The binder covered a patch of loops and strands, edged by a helical lysine, on a lumazine-binding protein from Pseudomonadota. The patch mixed glycines, prolines and hydrophobic side chains with two acidic residues.

Target sequence: MEAERQAIEAVVRDYVEGMVRADATLLRGAFHPDSRIVGHFGPDLQWISPEAFIAGLQAKGPVVAEGEAPVWRLESLDLTGDTALAKVTDVYAGLDFTDYLSLLKIDGRWRIVHKLFHLHG

Starting sequence of the 64-residue minibinder: QRELTEEDLRERVRAVLLRHGGNPNDPAFARRLFVLVDYYTERYERHLRRRRAGLEDDGEFEIN

A model of the two together, with the target as the first chain:
Amino acid sequence: MEAERQAIEAVVRDYVEGMVRADATLLRGAFHPDSRIVGHFGPDLQWISPEAFIAGLQAKGPVVAEGEAPVWRLESLDLTGDTALAKVTDVYAGLDFTDYLSLLKIDGRWRIVHKLFHLHG
Amino acid sequence: QRELTEEDLRERVRAVLLRHGGNPNDPAFARRLFVLVDYYTERYERHLRRRRAGLEDDGEFEIN
Repeated sequence: MEAERQAIEAVVRDYVEGMVRADATLLRGAFHPDSRIVGHFGPDLQWISPEAFIAGLQAKGPVVAEGEAPVWRLESLDLTGDTALAKVTDVYAGLDFTDYLSLLKIDGRWRIVHKLFHLHG
Repeated sequence: QRELTEEDLRERVRAVLLRHGGNPNDPAFARRLFVLVDYYTERYERHLRRRRAGLEDDGEFEIN
């Protein structure tokens, strides 16, 4: 159980680091390719693939300085067998998010299969 | 009741970034500003459309 929680937190870290750095390798490792990122970004309903998410981030470029740690926190983790729900708060470009991440363990690897997000403010 | 220009929005967003300790000489600051200006421009345009359609009362447009 402790090893599984640490593995899940590592996936969440890769997601947040990948997002703020526009790092496709980290993001592809964190997300299952068939996953969806869903939420309202201002007036727009987003319902996008991880590849569309990556492309959007890379069009803007990294939003942290080299070596700057992103601001994020794993608020809760509900783990049941090969299935998990993680609540994460994170900051992207000064915007505060709460993410509800669904994860599955697939072929021995934890992957994000759904991100449902709320942009505060 | 003057509508905010893109420059007005940029100035407000820049002030928020500086207030939160942003370093304007860092290339990442410019990228954050770009992201936020895009975001607030779309929010402001939506705000104006909703006001014109009577779907939004005298709510003020805020950037925090």

All structures and binding changes described here were predicted by computation, and none was measured. The binder's second helix lay across the patch, running from target Val63 and Val64, past Ala93 and Leu95, to Pro43. Each trial introduced mutations into the best binder so far, called the incumbent, and was compared with it.

## Trial 1

Arg32→Gln, Phe34→Pro and Tyr39→Ile were strongly disfavored by the calculation. Binder Arg32 had formed a backbone hydrogen bond to target Val63 and a salt bridge to Glu68, while Phe34 had rested on target Lys60. Binder Tyr39 had covered target Phe41, Gly42, Leu95 and Leu119. No reliable pose emerged, and although proline tends to break helices, its effect was not isolated.

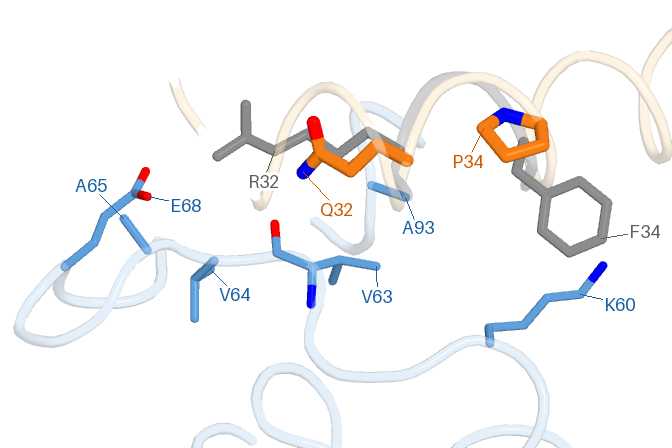
Arg32→Gln and Phe34→Pro are overlaid on the incumbent's pose, with old side chains gray, new ones orange, and target residues including Lys60, Val63 and Glu68 blue. The close-ups each come from a single predicted structure, whose polar contacts are dashed; the description keeps to bonds found in a majority of the models.

## Trial 2

With Ala28→Gln, Arg32→Leu and Tyr39→Leu, the modelled interaction became much weaker, and the binder could not be placed with confidence. Its small Ala28 had fitted against target Val63 and Val64. Crowding there, loss of the arginine's polar contacts or removal of the aromatic ring could each have contributed.

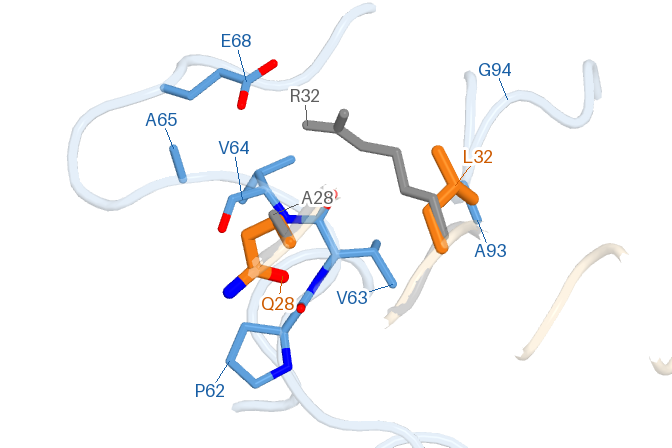
Arg32→Leu and Ala28→Gln are overlaid near target Val63, Val64 and Glu68.

## Trial 3

The calculation heavily disfavored Arg31→His, Phe34→Val and Val35→Ala. Binder Arg31 had lain along target Gly61 and Pro62, and Val35 had sat among target Lys60, Tyr92 and Ala93. All three replacements were shorter, suggesting lost packing, but the new geometry was too uncertain to confirm this.

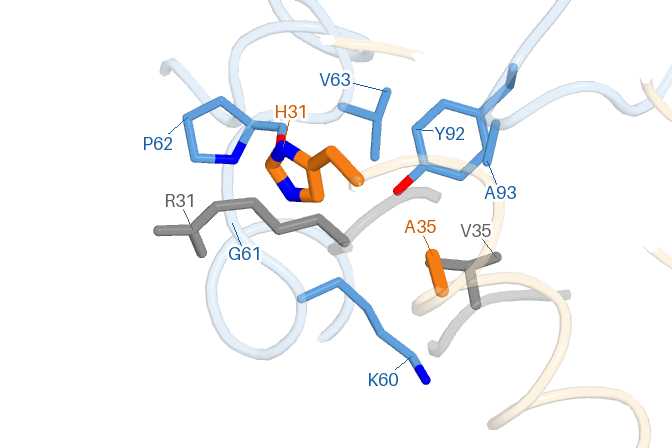
Arg31→His and Val35→Ala appear with target Gly61, Pro62, Tyr92 and Ala93.

## Trial 4

Arg31→Leu alone made the modelled interaction far weaker and left no dependable pose. Leucine is shorter than arginine, branched and nonpolar, so it probably suited the exposed backbone of target Gly61 and Pro62 poorly.

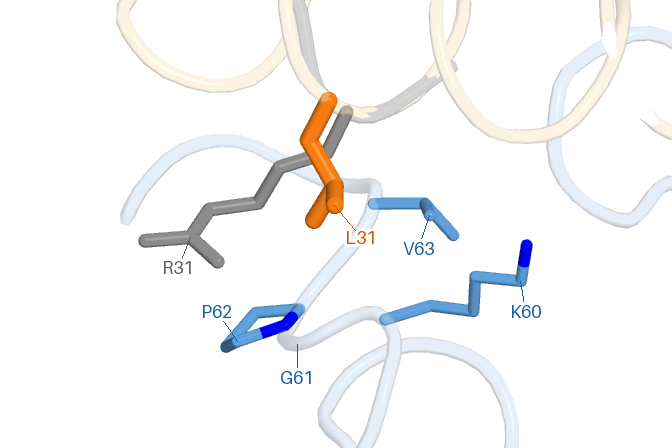
Arg31→Leu is overlaid beside target Gly61 and Pro62.

## Trial 5

The combination of Ala28→Asn, Tyr39→His and Glu42→Phe was strongly disfavored by the calculation. Binder Glu42 had touched target Pro43, close to Asp44. The other two mutations put polar groups at largely hydrophobic contacts, a plausible cost, although no trustworthy structure was available to show it.

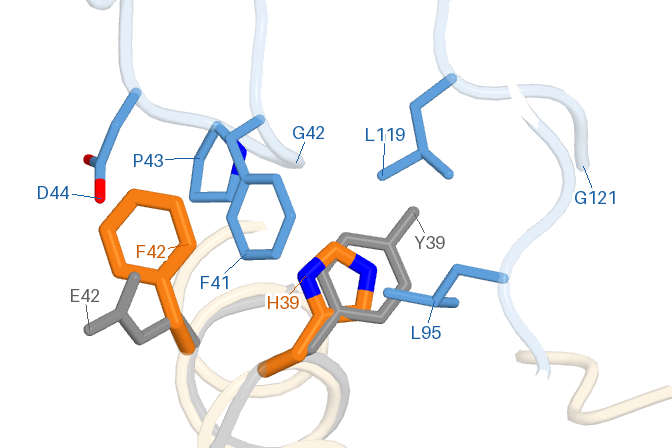
Tyr39→His and Glu42→Phe are overlaid near target Phe41, Pro43, Asp44 and Leu95.

## Trial 6

Glu42→Tyr strengthened the modelled interaction, and this variant became the incumbent. The tyrosine kept the contact with target Pro43, added Gly42 and removed a negative charge near Asp44. Aromatic rings often stack well on proline, which may explain the gain. Elsewhere, target Lys60 lost its packing with binder Phe34 and its salt bridge with binder Asp38, while binder Asp26 no longer lay near the like charge of target Glu68.

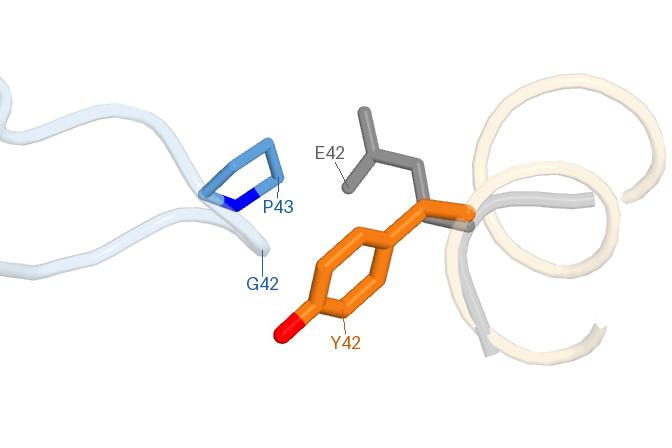
Glu42→Tyr is shown in the new pose with target Gly42 and Pro43.

## Trial 7

Tyr42→Glu, Arg43→Met and Arg46→Ala were favored by the calculation and carried forward together. Binder Arg43 had contacted target Gly121, which Arg46 only grazed. Their replacements lay against the nearby loop, Met43 on target Gly42 and Ala46 on target Pro43. Both lost contacts with target Lys60 returned, as did both like-charge pairings.

Because the glutamate was restored, the new incumbent differed from the start only at binder positions 43 and 46. Nonpolar side chains apparently suited this loop better than two arginines, although their separate contributions were unknown.

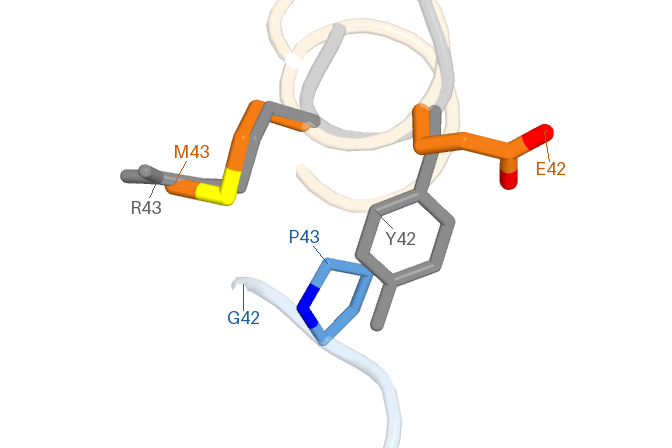
Tyr42→Glu and Arg43→Met are shown in the new pose beside target Gly42 and Pro43.

## Trial 8

The modelled interaction weakened sharply with Phe34→Arg, Val35→Thr and Glu42→Lys, and the binder's placement became uncertain. The arginine may have repelled target Lys60, while threonine put a hydroxyl where valine had offered a nonpolar surface to target Tyr92 and Ala93. Any attraction between the new lysine and target Asp44 was evidently insufficient.

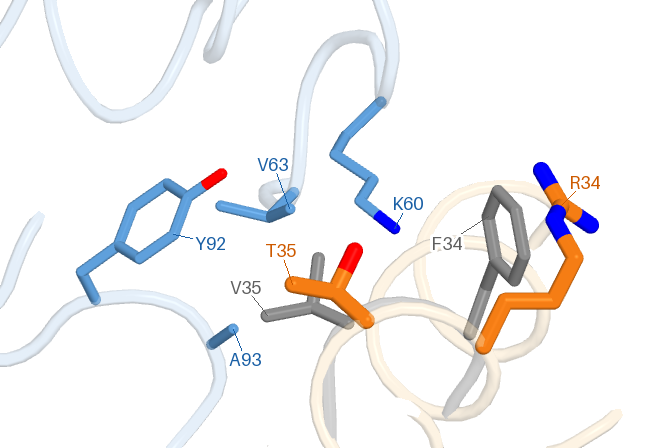
Val35→Thr and Phe34→Arg are overlaid near target Lys60, Tyr92 and Ala93.

## Trial 9

Arg32→Met, Leu36→Tyr and Ala46→Met were heavily disfavored by the calculation, which gave no convincing pose. Methionine could not reproduce the arginine's hydrogen bond to target Val63. The other replacements added bulk against target Leu95 and Pro43, where room may have been limited.

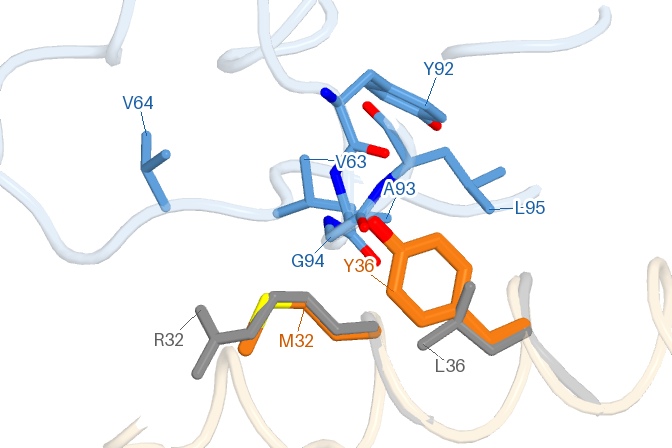
Leu36→Tyr and Arg32→Met are overlaid beside target Val63, Ala93 and Leu95.

## Trial 10

Met43→Gln weakened the modelled interaction. Methionine had settled against target Gly42, whereas glutamine only brushed Gly42 and Pro43. The side chains are similar in length, so the result suggested a preference for nonpolar character here.

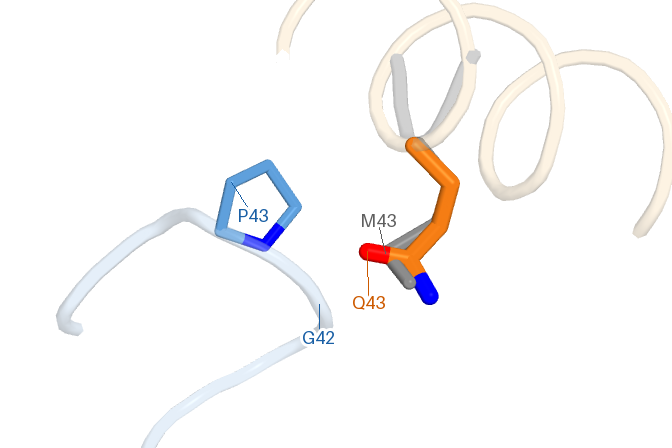
Met43→Gln appears with target Gly42 and Pro43.

## Trial 11

The calculation strongly disfavored Arg32→Trp, Val35→Glu and Tyr39→Ile, and the complex was poorly defined. The mutations removed the arginine that bonded to target Val63, introduced a charge beside target Tyr92 and Ala93, and took the ring away from target Phe41. Any of these could have been costly.

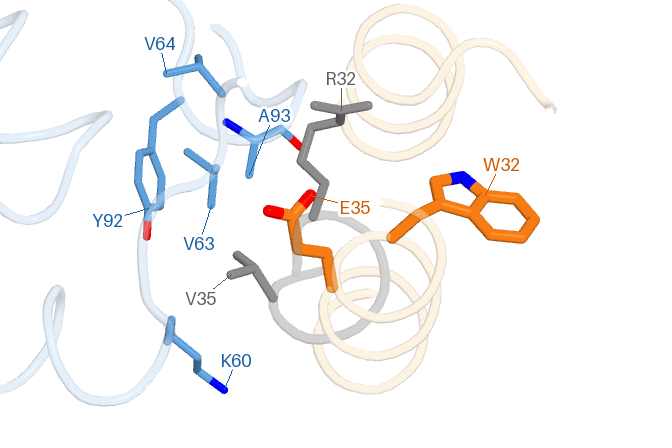
Arg32→Trp and Val35→Glu are overlaid near target Lys60, Val63 and Tyr92.

## Trial 12

Phe34→Ala made the modelled interaction stronger and was kept in the incumbent. Phenylalanine had leaned on target Lys60, which alanine scarcely reached, so the contacts did not explain the gain. Alanine's high helix propensity was one possible reason.

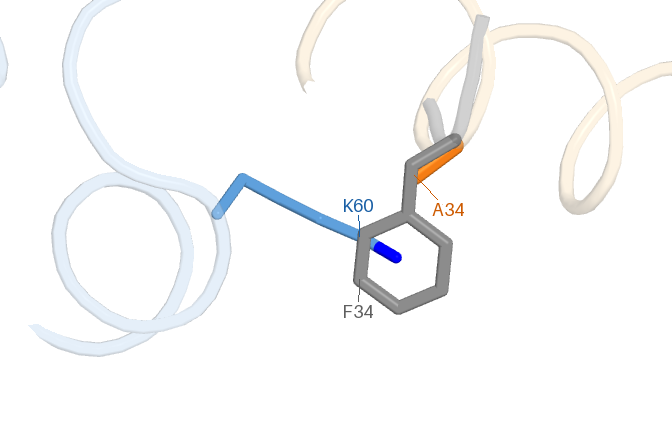
Phe34→Ala appears beside target Lys60.

## Trial 13

Leu36→Met was disfavored by the calculation. Leucine had contacted target Leu95, and methionine reached both Leu95 and Ala93. The added contact did not account for the outcome, though ordering a more flexible side chain may have carried a cost.

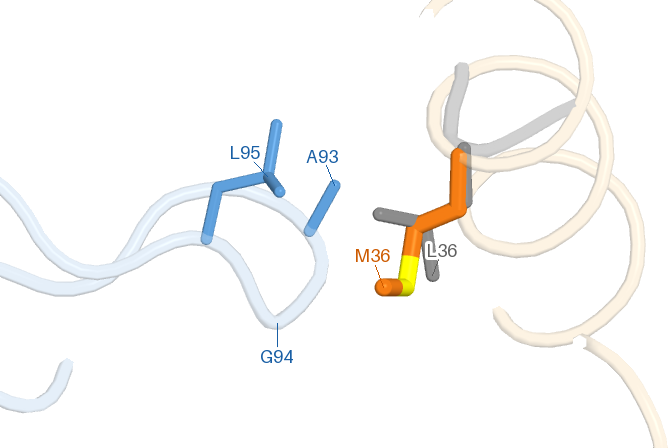
Leu36→Met is shown with target Ala93, Gly94 and Leu95.

## Trial 14

With Arg31→Lys, the modelled interaction grew weaker. In this incumbent, the arginine ran along target Lys60, Gly61 and Pro62 and hydrogen-bonded to the Pro62 backbone. Lysine touched target Pro62 and Val63 but lacked that bond, suggesting that the guanidinium group offered more than positive charge.

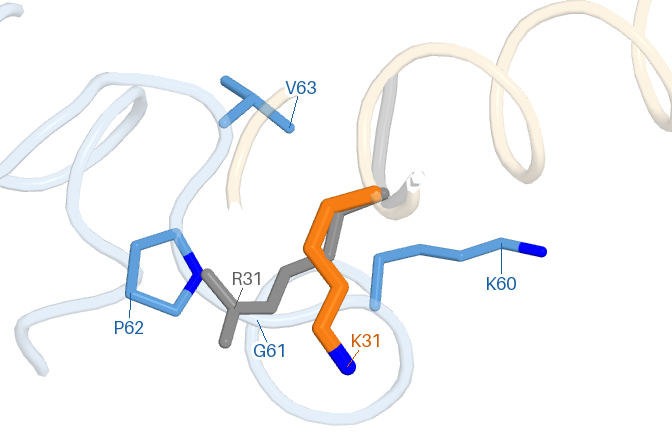
Arg31→Lys is shown along target Lys60, Gly61, Pro62 and Val63.

## Trial 15

Arg31→Glu, Ala34→Val and Tyr39→Phe were strongly disfavored by the calculation, leaving no credible pose. Losing the arginine's bond to target Pro62 was a likely factor, given the earlier single mutations. The effects of a β-branched valine in the helix and of the missing tyrosine hydroxyl could not be separated from it.

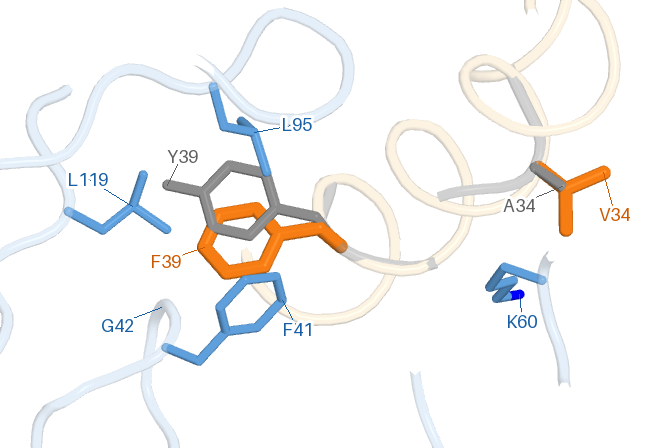
Tyr39→Phe and Ala34→Val are overlaid near target Phe41, Lys60, Leu95 and Leu119.

## Trial 16

Asp26→Val greatly weakened the modelled interaction, and the binder was no longer reliably positioned. The aspartate had sat in a binder loop near target Glu68, and removing that like charge could not explain the loss. It may instead have supported the loop or capped the start of the second helix.

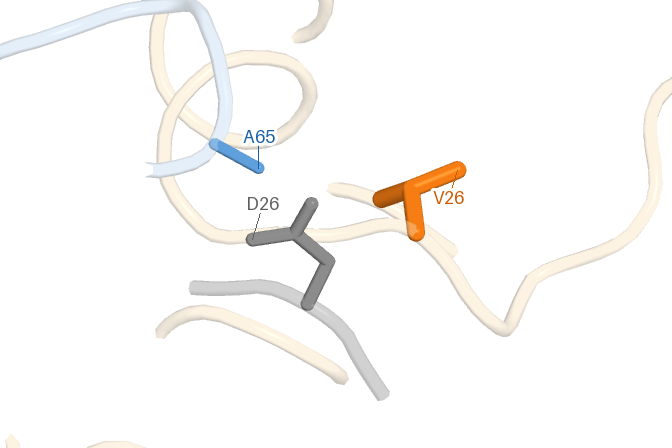
Asp26→Val is overlaid near target Ala65.

## Trial 17

Arg31→Leu, Asp38→Glu and Glu42→Met made the modelled interaction much weaker. Binder Glu38 kept the salt bridge to target Lys60, Met42 contacted target Phe41, Pro43 and Asp44, and binder Arg32 regained its salt bridge to target Glu68. Leu31, however, touched only target Pro62 and made no hydrogen bond. It was the likeliest cause, having been damaging alone in the starting design.

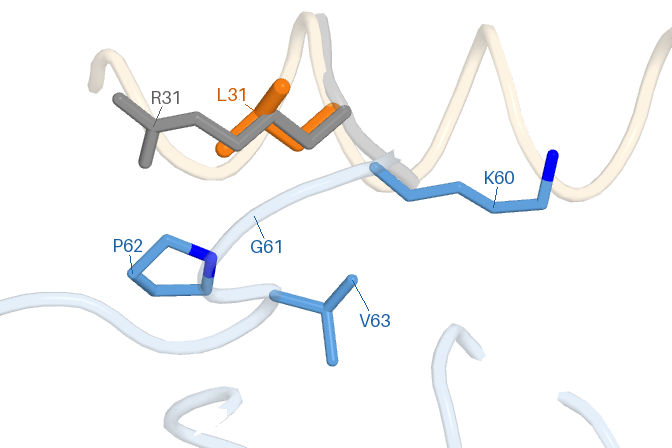
Arg31→Leu appears with target Lys60, Gly61 and Pro62.

## The resulting design and the target's preferences

The best design came from trial 12 and carried Phe34→Ala, Arg43→Met and Arg46→Ala. Its interface was confidently predicted, and the calculation strongly favored it over the start.

Final sequence: QRELTEEDLRERVRAVLLRHGGNPNDPAFARRLAVLVDYYTEMYEAHLRRRRAGLEDDGEFEIN

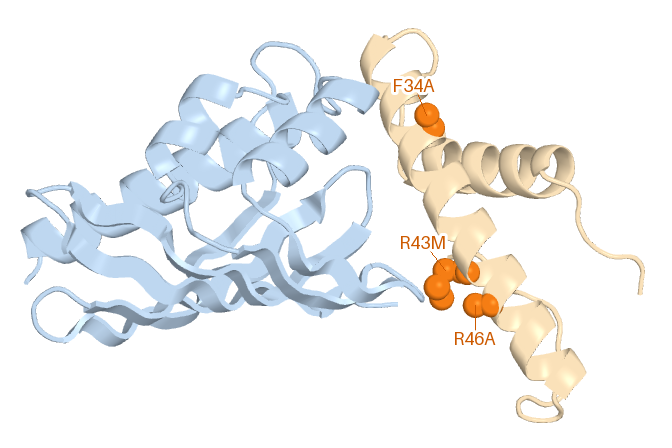
The final complex shows the target in pale blue and the binder in pale orange, with side chains that differ from the start as orange spheres.

The predictions favored a helix with arginines at binder positions 31 and 32, hydrogen-bonded to the backbone of target Pro62 and Val63. Binder Ala28, Val35, Leu36 and Tyr39 supplied the hydrophobic face, and Asp38 paired with target Lys60. Single mutations supported keeping binder Arg31 and Leu36, along with Asp26 in the loop. The other residues just named were changed only in combination, so their individual requirements were less certain.

The calculation also preferred alanine to phenylalanine at binder position 34, and nonpolar Met43 and Ala46 against target Gly42 and Pro43. Position 42 accepted glutamate, while tyrosine helped in the starting design but was not tested with that nonpolar pair. The predictions argued against shortening Arg31, making position 43 polar, exchanging Leu36 for methionine, or replacing Asp26 with valine to remove an apparent charge conflict.